Designing an antibody Fv against a Roadblock/LAMTOR2 domain-containing protein

The target, a Roadblock/LAMTOR2 domain-containing protein from a Patescibacteria bacterium: MNQEAKEKKEKFQKIILSIITELIEPKKICVIVLANGRYVGIKTTEKDEEKLLKDGLFNNIKKTIVDISNKIYGKGTVTINLRGTF

The starting Fv, with VH and VL each numbered sequentially: VH: EVKLVESGGGLVKLGGSLKLSCAASGFTFSSYGMSWVRQTPEKRLELVAAITKRGRTTYYPDTVKGLFTISRDNAKNTLYLQMSRLKSEDTALYYCTRRGSSTNPYVGLGYWGQGTSVTVSS VL: DIVLTQSTSSLSASLGDRVTITCRASQDILGFLSWYQQRPDGTVKLLIYYASNLHSGVPSRFSGSGSGTDYSLTITNLEQEDIATYFCQQSLIPQELTFGGGTKLEIK

Predicted structure:
Amino acid sequence: MNQEAKEKKEKFQKIILSIITELIEPKKICVIVLANGRYVGIKTTEKDEEKLLKDGLFNNIKKTIVDISNKIYGKGTVTINLRGTF
Amino acid sequence: EVKLVESGGGLVKLGGSLKLSCAASGFTFSSYGMSWVRQTPEKRLELVAAITKRGRTTYYPDTVKGLFTISRDNAKNTLYLQMSRLKSEDTALYYCTRRGSSTNPYVGLGYWGQGTSVTVSS
Amino acid sequence: DIVLTQSTSSLSASLGDRVTITCRASQDILGFLSWYQQRPDGTVKLLIYYASNLHSGVPSRFSGSGSGTDYSLTITNLEQEDIATYFCQQSLIPQELTFGGGTKLEIK
């Protein structure tokens, strides 16, 4: 991974983490960005996953993540998954 | 009506300490992130601290990191700023601010108090 | 740190005018820019968020535009109450905000 790609990945991970931290303040969270921003994996606790899924919040977060990925990496399909729980 | 009322400002000597308070009403305090923003005598606005809605995460710019501490008491609907080792550069009007939305972090600082004045003198 | 530059520090205009205030970011902020009005008495109100969205209760004569590093606030049909200093603010990382230097608007 070249320096530019590494910087984009780290920036995108920080943005995603900051959004989720602001909205639900997870006790434990891991955010993985792969495939040049086309894959985002999120892992957190069972209780925090419930908070994410409540009242359509995760769907709204996903829309925001897709928009940001397109702005950083260009237009494309973005897959965003919950990767199980801690 | 959202209301934010700052208090605790005043004149303080170089190297001194001061604790600011912000009383919040008209909204569910525990649903929103909060920030302190100061305006210097040169009229520049600077974020000095931010805190998430339950207080688990805080942010400080390097200029005040290790010197200022933001905290909140959600049972009392009150935001705090503990300032230590005050310098002349900390002279400013200190505003209490609320994040603009509980569900969208990008709405900005939707509500501001009237500010409390801090003057650091030698 | 993301630096915001408002190249015009002071601006004079007449009642009824259209004015445009600019804000340039030192890096791409992805449209995460807000505008604030500070009146002479020190009261601060949010006008615009996400570059172009009007905050609740803000008159429609205010509008925002821009993307990337270049943003603007436009006030049409300027009124006496619009005497204020206008600040831009970026929120690329929601907790890590920075502000522009401000543009003071006066009515001739």
């Amino acid at each position: 991974m070249n320096q530019e790609a590494k910087e984009k990945k780290e920036k995108f991970q920080k943005i995603i983490l900051s959004i989720i931290t602001e909205l639900i303040e997870p006790k434990k969270i891991c955010v993985i960005v792969l495939a040049n921003g086309r894959y985002v994996g999120i892992k957190t606790t069972e209780k925090d996953e419930e908070k994410l899924l409540k009242d359509g919040l995760f769907n709204n977060i996903k829309k925001t993540i897709v928009d940001i990925s397109n702005k950083i990496y260009g237009k494309g399909t973005v897959t965003i998954n919950l990767r199980g729980t801690f | 009506e959202v209301k934010l009322v700052e208090s605790g400002g005043g004149l303080v000597k170089l190297g001194g300490s001061l604790k600011l308070s912000c009383a919040a009403s008209g909204f569910t305090f525990s649903s929103y992130g909060m920030s302190w923003v100061r305006q210097t005598p040169e009229k520049r606005l600077e974020l000095v601290a931010a805190i998430t809605k339950r207080g688990r995460t805080t942010y400080y710019p390097d200029t005040v990191k290790g010197l200022f501490t933001i905290s909140r008491d959600n049972a009392k609907n009150t935001l705090y700023l503990q300032m230590s080792r005050l310098k002349s550069e900390d002279t400013a009007l200190y505003y209490c601010t609320r994040r603009g939305s509980s569900t969208n972090p990008y709405v900005g600082l939707g509500y501001w108090g009237q500010g409390t004045s801090v003057t650091v003198s030698s | 740190d993301i630096v915001l530059t408002q190249s015009t520090s002071s601006l004079s205009a007449s009642l009824g005018d259209r004015v445009t205030i600019t804000c340039r970011a030192s890096q791409d902020i992805l449209g995460f820019l807000s505008w604030y009005q500070q009146r002479p008495d020190g009261t601060v109100k949010l006008l615009i968020y996400y570059a172009s969205n009007l905050h609740s209760g803000v008159p429609s004569r205010f509008s925002g535009s821009g993307s990337g590093t270049d943003y603007s606030l436009t006030i049409t049909n300027l009124e006496q109450e619009d005497i204020a200093t206008y600040f831009c603010q970026q929120s690329l990382i929601p907790q890590e905000l920075t502000f522009g230097g401000g543009t003071k608007l006066e009515i001739k």

All structures and binding outcomes here are computed, and none is measured.

Problem: Does VH G55L + R56F cost any binding to the target?

Solution: Yes, a large loss is predicted. In CDR-H2, Leu55 adds packing against target Glu25, but Phe56 gives up arginine's hydrogen bonds to that residue and its contact with target Lys27. VH Arg54 also switches its salt bridge from target Glu25 to Asp48. A disturbed grip on Glu25 may be responsible, though neither mutation is tested alone.

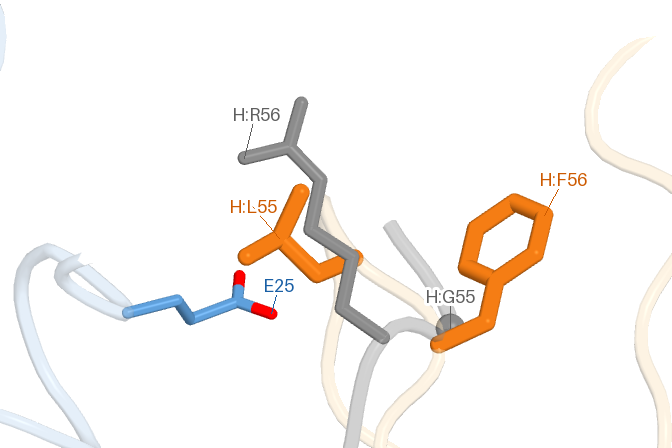
VH G55L + R56F near target Glu25, with the old binder laid onto the new pose, old side chains gray, new ones orange and target residues blue. Dashes in these pictures mark polar contacts in a single prediction; a bond that most other predictions lack is treated as absent in the text.

Problem: Would VL Q95R bind any differently from the parent sequence?

Solution: Yes, more weakly in the model. Gln95 in CDR-L3 hydrogen-bonds to target Glu22 and the backbone of target Ser18. Arginine forms a salt bridge with Glu22 but drops the Ser18 bond, and VL Ile93 loses touch with target Ile15. Glutamine's fit seems worth more than the added charge.

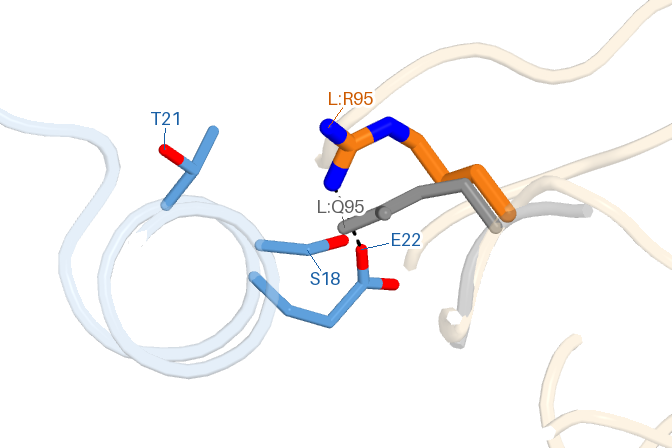
VL Q95R with target Ser18, Thr21 and Glu22.

Problem: VL P94I is a better binder than the parent sequence. Agree or disagree?

Solution: Agree, it is predicted to bind better. Pro94 only grazes target Ser18 and Ile19. Isoleucine rests against both, reaches target Glu22 and makes a backbone hydrogen bond to Ser18. The gain plausibly comes from covering more of this helix and supplying the backbone NH that proline lacks. P94I joins the parent sequence.

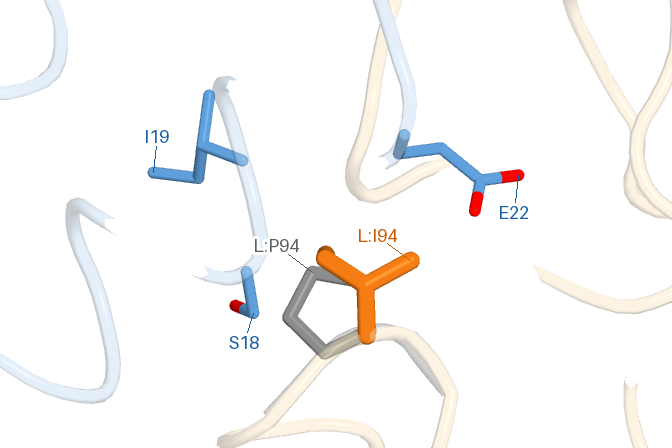
VL P94I with target Ser18, Ile19 and Glu22.

Problem: Does VH G33Y cost any binding?

Solution: Yes, predicted binding falls sharply. Gly33 in CDR-H1 hardly meets target Glu22. Tyrosine presses against it, and VL Gln95 loses its hydrogen bond to that glutamate. The ring probably crowds a site already served by polar partners.

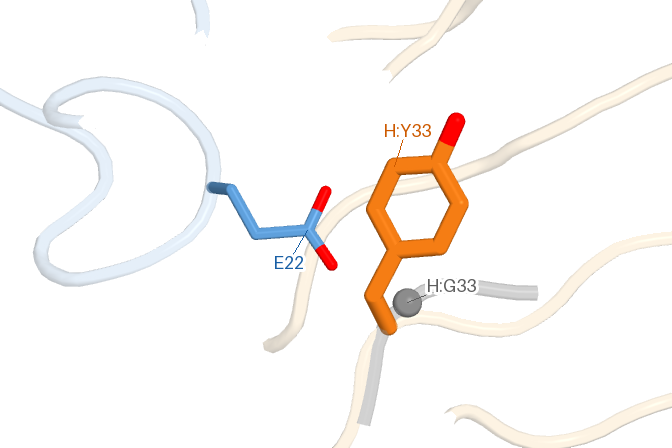
VH G33Y with target Glu22.

Problem: Would VH T52L + S102P bind any differently from the parent sequence?

Solution: Yes, more strongly by prediction. Leu52 trades threonine's hydrogen bond to target Glu25 for broader contact with target Thr21, Glu22 and Glu25, while VH Thr57 takes up hydrogen bonding to Glu25. Pro102, like serine, only brushes target Leu23, though it might stiffen CDR-H3. The credit cannot be divided, and both mutations are carried forward.

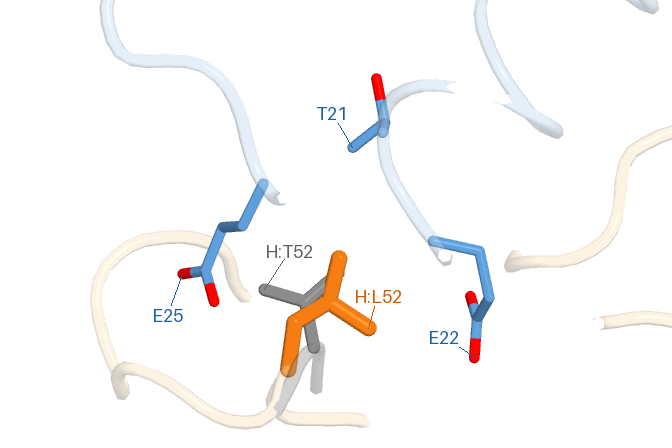
VH T52L with target Thr21, Glu22 and Glu25.

Problem: VH L52M + VH R54H + VL L30E is a better binder than the parent sequence. Agree or disagree?

Solution: Disagree; the model rates it about equal. Met52 covers the same residues as leucine. His54 keeps the backbone bond to target Glu25 and removes a like-charge approach to target Lys51. Glu30 in CDR-L1 exchanges leucine's contacts with target Lys71 for a salt bridge to target Lys11. These trades may cancel, and the parent sequence stays.

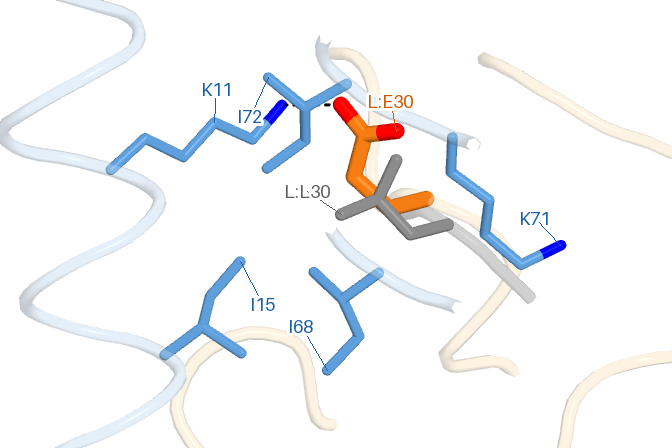
VL L30E with target Lys11, Ile15, Ile68, Lys71 and Ile72.

Problem: Does VH Y106N + VL F32L + VL L92I cost any binding?

Solution: No, predicted binding holds. Asn106 loses tyrosine's packing against target Ile19 and Thr64, Leu32 scarcely reaches target Ile68, and Ile92 keeps target Ile15 but leaves Lys11. The contacts do not explain why these losses are tolerated. The mutations are not kept.

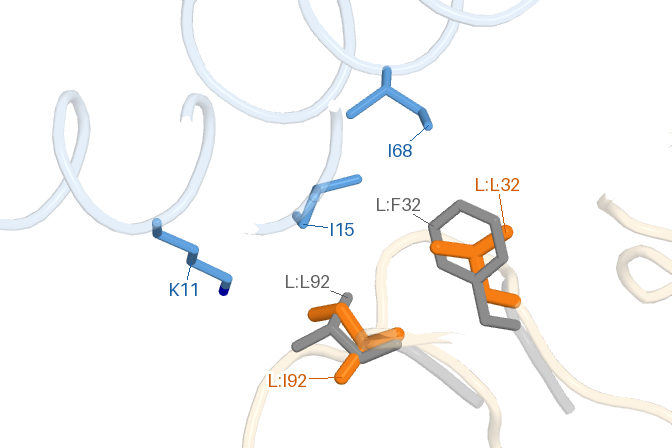
VL L92I + F32L with target Lys11, Ile15 and Ile68.

Problem: Would VL L30I bind any differently from the parent sequence?

Solution: No, essentially no differently in the model. Isoleucine still lies against target Lys71 and Ile72, adding contact with target Lys11 while losing a backbone bond to Lys71. The position appears tolerant, and leucine stays.

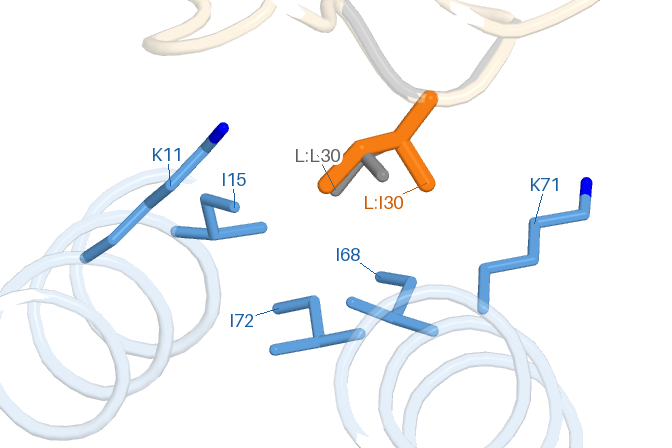
VL L30I with target Lys11, Ile15, Ile68, Lys71 and Ile72.

Problem: VL L92D + I93P is a better binder than the parent sequence. Agree or disagree?

Solution: Disagree; it is predicted to bind far worse. Leu92 and Ile93 together cover target Lys11, Lys14 and Ile15. Asp92 finds no lasting partner, Pro93 shifts to target Ser18, and VL Ile94 loses target Ile19 and Glu22. Aspartate suits a hydrophobic patch poorly and proline may reshape the loop, so either could contribute.

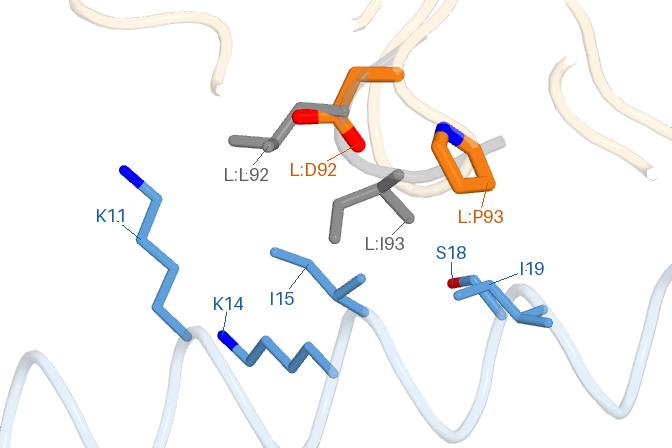
VL L92D + I93P with target Lys11, Lys14, Ile15, Ser18 and Ile19.

Problem: Does VL I93Y cost any binding?

Solution: No, binding is expected to hold. Tyrosine lies against target Lys14 and Ile15 just as isoleucine does. There seems to be room for a ring but no reward for it, and Ile93 remains.

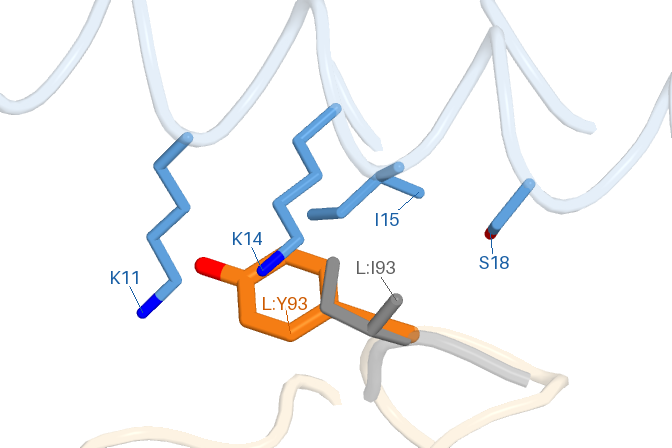
VL I93Y with target Lys11, Lys14, Ile15 and Ser18.

Problem: Would VH P105Y + VL D28N + VL I93L bind any differently from the parent sequence?

Solution: Yes, more weakly by prediction. Tyr105 in CDR-H3 keeps target Leu23, gains target Ile19 and hydrogen-bonds to target Thr64, but gives up proline's contact with target Glu22. VH Tyr106 loses Ile19. Asn28 keeps a backbone bond to target Lys11, and Leu93 still covers target Lys14 and Ile15. The altered CDR-H3 is a plausible cause, but it is not isolated.

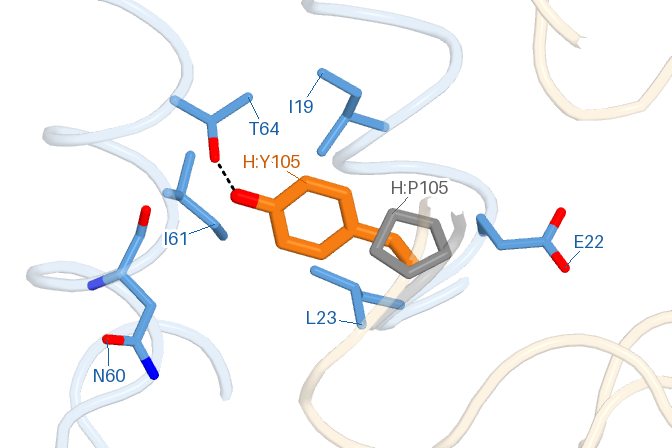
VH P105Y with target Ile19, Glu22, Leu23, Asn60, Ile61 and Thr64.

Problem: VH L52G is a better binder than the parent sequence. Agree or disagree?

Solution: Disagree; predicted binding is about equal. Glycine sheds leucine's packing against target Thr21, Glu22 and Glu25, while VH Arg56 gains contact with target Lys27. Leu52 stays, but its bulk looks dispensable. The earlier gain may owe more to Pro102 or to removing threonine.

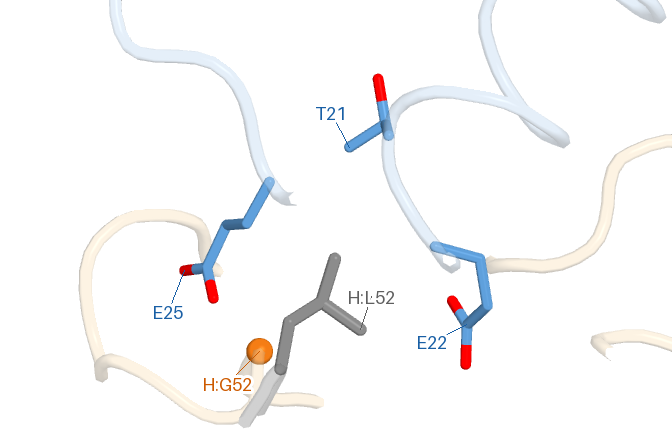
VH L52G with target Thr21, Glu22 and Glu25.

Problem: Does VL I94A + Q95F + E96H cost any binding?

Solution: Yes, the model predicts a loss. Ala94 retains the backbone bond to target Ser18 but no longer covers Ser18 or Ile19. Phe95 cannot make glutamine's hydrogen bonds to target Ser18 and Glu22, and His96 drops a faint contact with target Lys14. The result fits the single mutations at 94 and 95, without revealing which matters more.

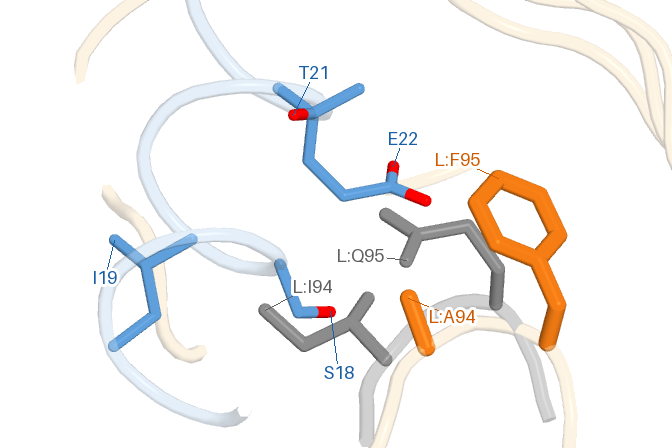
VL I94A + Q95F with target Ser18, Ile19, Thr21 and Glu22.

Problem: Would VH R56F + T57R bind any differently from the parent sequence?

Solution: No, essentially no differently by prediction. Phe56 lies against target Glu25 and Lys27. Arg57 loses threonine's side-chain bond to Glu25 but reaches target Thr21 and the backbone of target Pro26. Both keep their backbone bonds to Glu25, which may explain why Phe56 is tolerated here, unlike alongside Leu55. Neither mutation is kept.

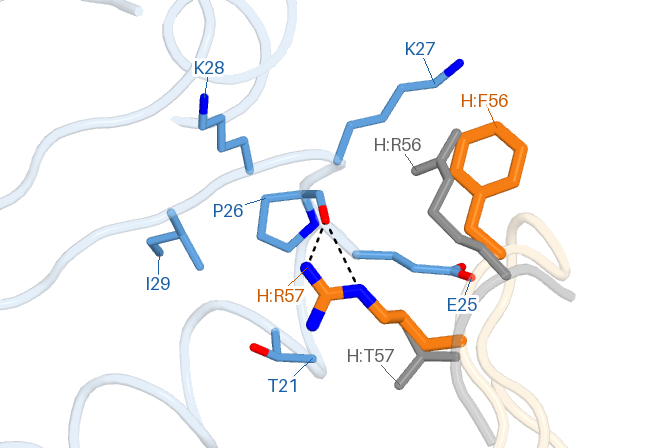
VH R56F + T57R with target Thr21, Glu25, Pro26, Lys27, Lys28 and Ile29.

Problem: VH S101F + VL Y50S + VL E96D is a better binder than the parent sequence. Agree or disagree?

Solution: Disagree; it binds far worse in the model. Phe101, like serine, only skims target Leu23. Ser50 in CDR-L2 loses tyrosine's hydrogen bonds to target Asp67 and Lys71, and Asp96 has no stable contact. VL Ile93 also comes away from target Lys14 and Ile15. That loosening may matter, but no single mutation can be blamed.

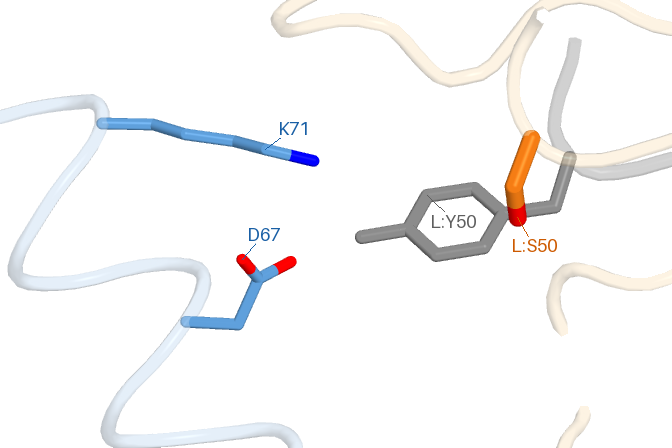
VL Y50S with target Asp67 and Lys71.

Problem: Does VL E96R cost any binding?

Solution: No, computed binding holds. Glu96 is by now only marginally in touch with target Lys14, and arginine makes no lasting contact. Charge here seems to matter little, and glutamate stays.

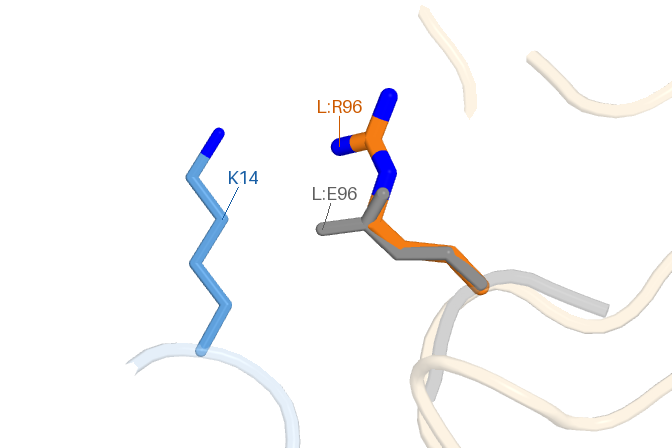
VL E96R with target Lys14.

Problem: Would VH G55K + VL Q27K + VL Y50V bind any differently from the parent sequence?

Solution: Yes, more strongly by prediction. Lys55, like glycine, only grazes target Glu25. Lys27 loses a faint contact with target Lys11, and Val50 gives up the bonds to target Asp67 and Lys71, so these are evidently not essential. Nearby in CDR-H2, VH Arg56 gains target Lys27 and VH Thr57 gains target Thr21. The mutated residues' own contacts do not explain the improvement. All three are carried forward.

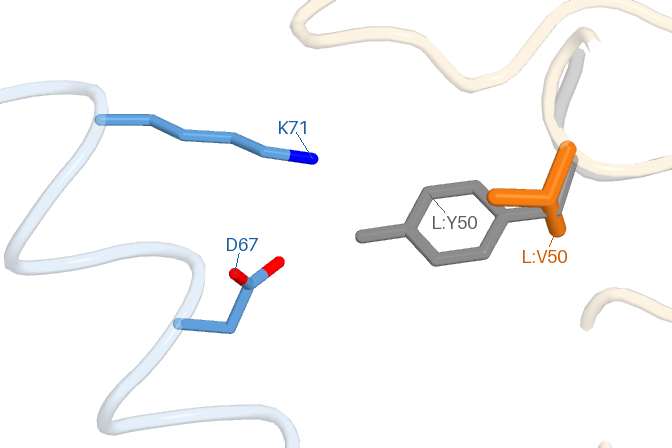
VL Y50V with target Asp67 and Lys71.

Problem: VH K55M + VH R99S + VL I93L is a better binder than the parent sequence. Agree or disagree?

Solution: Disagree; it is predicted to bind far worse. The model cannot place this variant reliably, so its contacts are unknown. In the parent sequence, Lys55 is peripheral, Ile93 covers target Lys14 and Ile15, and Arg99 in CDR-H3 forms a salt bridge with target Glu22. Losing that bridge is a likely cause, though it is not tested alone.

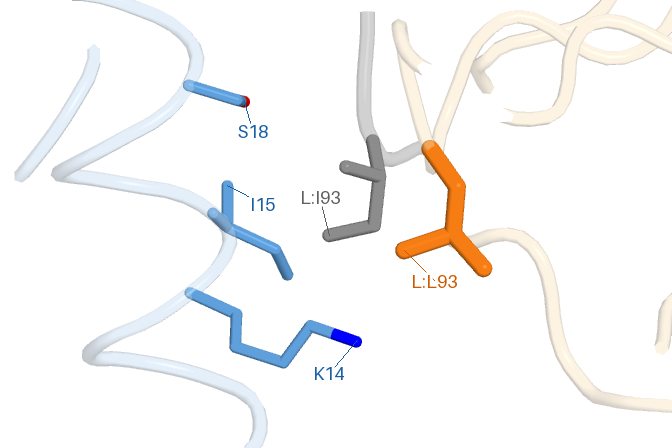
VL I93L with target Lys14, Ile15 and Ser18, the variant laid onto the earlier design's pose.

The best design carries VH T52L + G55K + S102P and VL Q27K + Y50V + P94I. It has a confidently modelled interface and is predicted to bind far better than the start.

Its sequence: VH: EVKLVESGGGLVKLGGSLKLSCAASGFTFSSYGMSWVRQTPEKRLELVAAILKRKRTTYYPDTVKGLFTISRDNAKNTLYLQMSRLKSEDTALYYCTRRGSPTNPYVGLGYWGQGTSVTVSS VL: DIVLTQSTSSLSASLGDRVTITCRASKDILGFLSWYQQRPDGTVKLLIYVASNLHSGVPSRFSGSGSGTDYSLTITNLEQEDIATYFCQQSLIIQELTFGGGTKLEIK

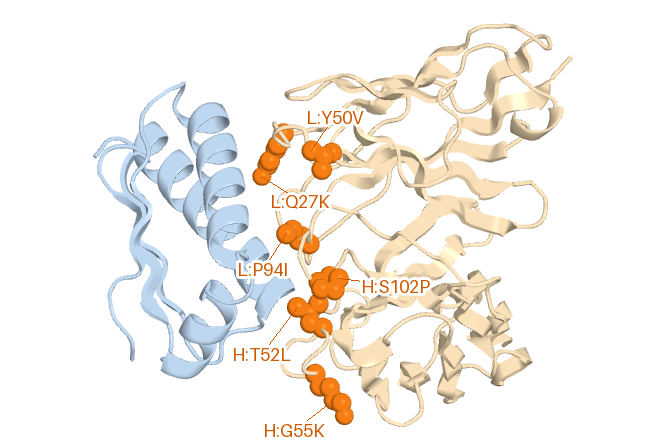
The final complex, with the target pale blue, the binder pale orange and side chains that differ from the start as orange spheres.

The predictions favor a binder that covers the target's helical face from Lys14 to Leu23 and holds the following loop at Glu25. Along the helix, they favor nonpolar side chains at VL 92 and 93 over target Ile15, with tyrosine also accepted at 93, and isoleucine at VL 94 over target Ser18 and Ile19. Target Glu22 appears best served by VL Gln95 and VH Arg99, with VH Pro105 alongside and glycine leaving room at VH 33. Target Glu25 is held by CDR-H2, largely through backbone hydrogen bonds that survive several side-chain changes.

The predictions allow latitude at VH 52, VL 30 and VL 96. They argue against tyrosine at VH 33 and arginine at VL 95. On evidence from combined mutations only, they also discourage removing VH Arg99, pairing VH Leu55 with Phe56, and putting aspartate and proline at VL 92 and 93.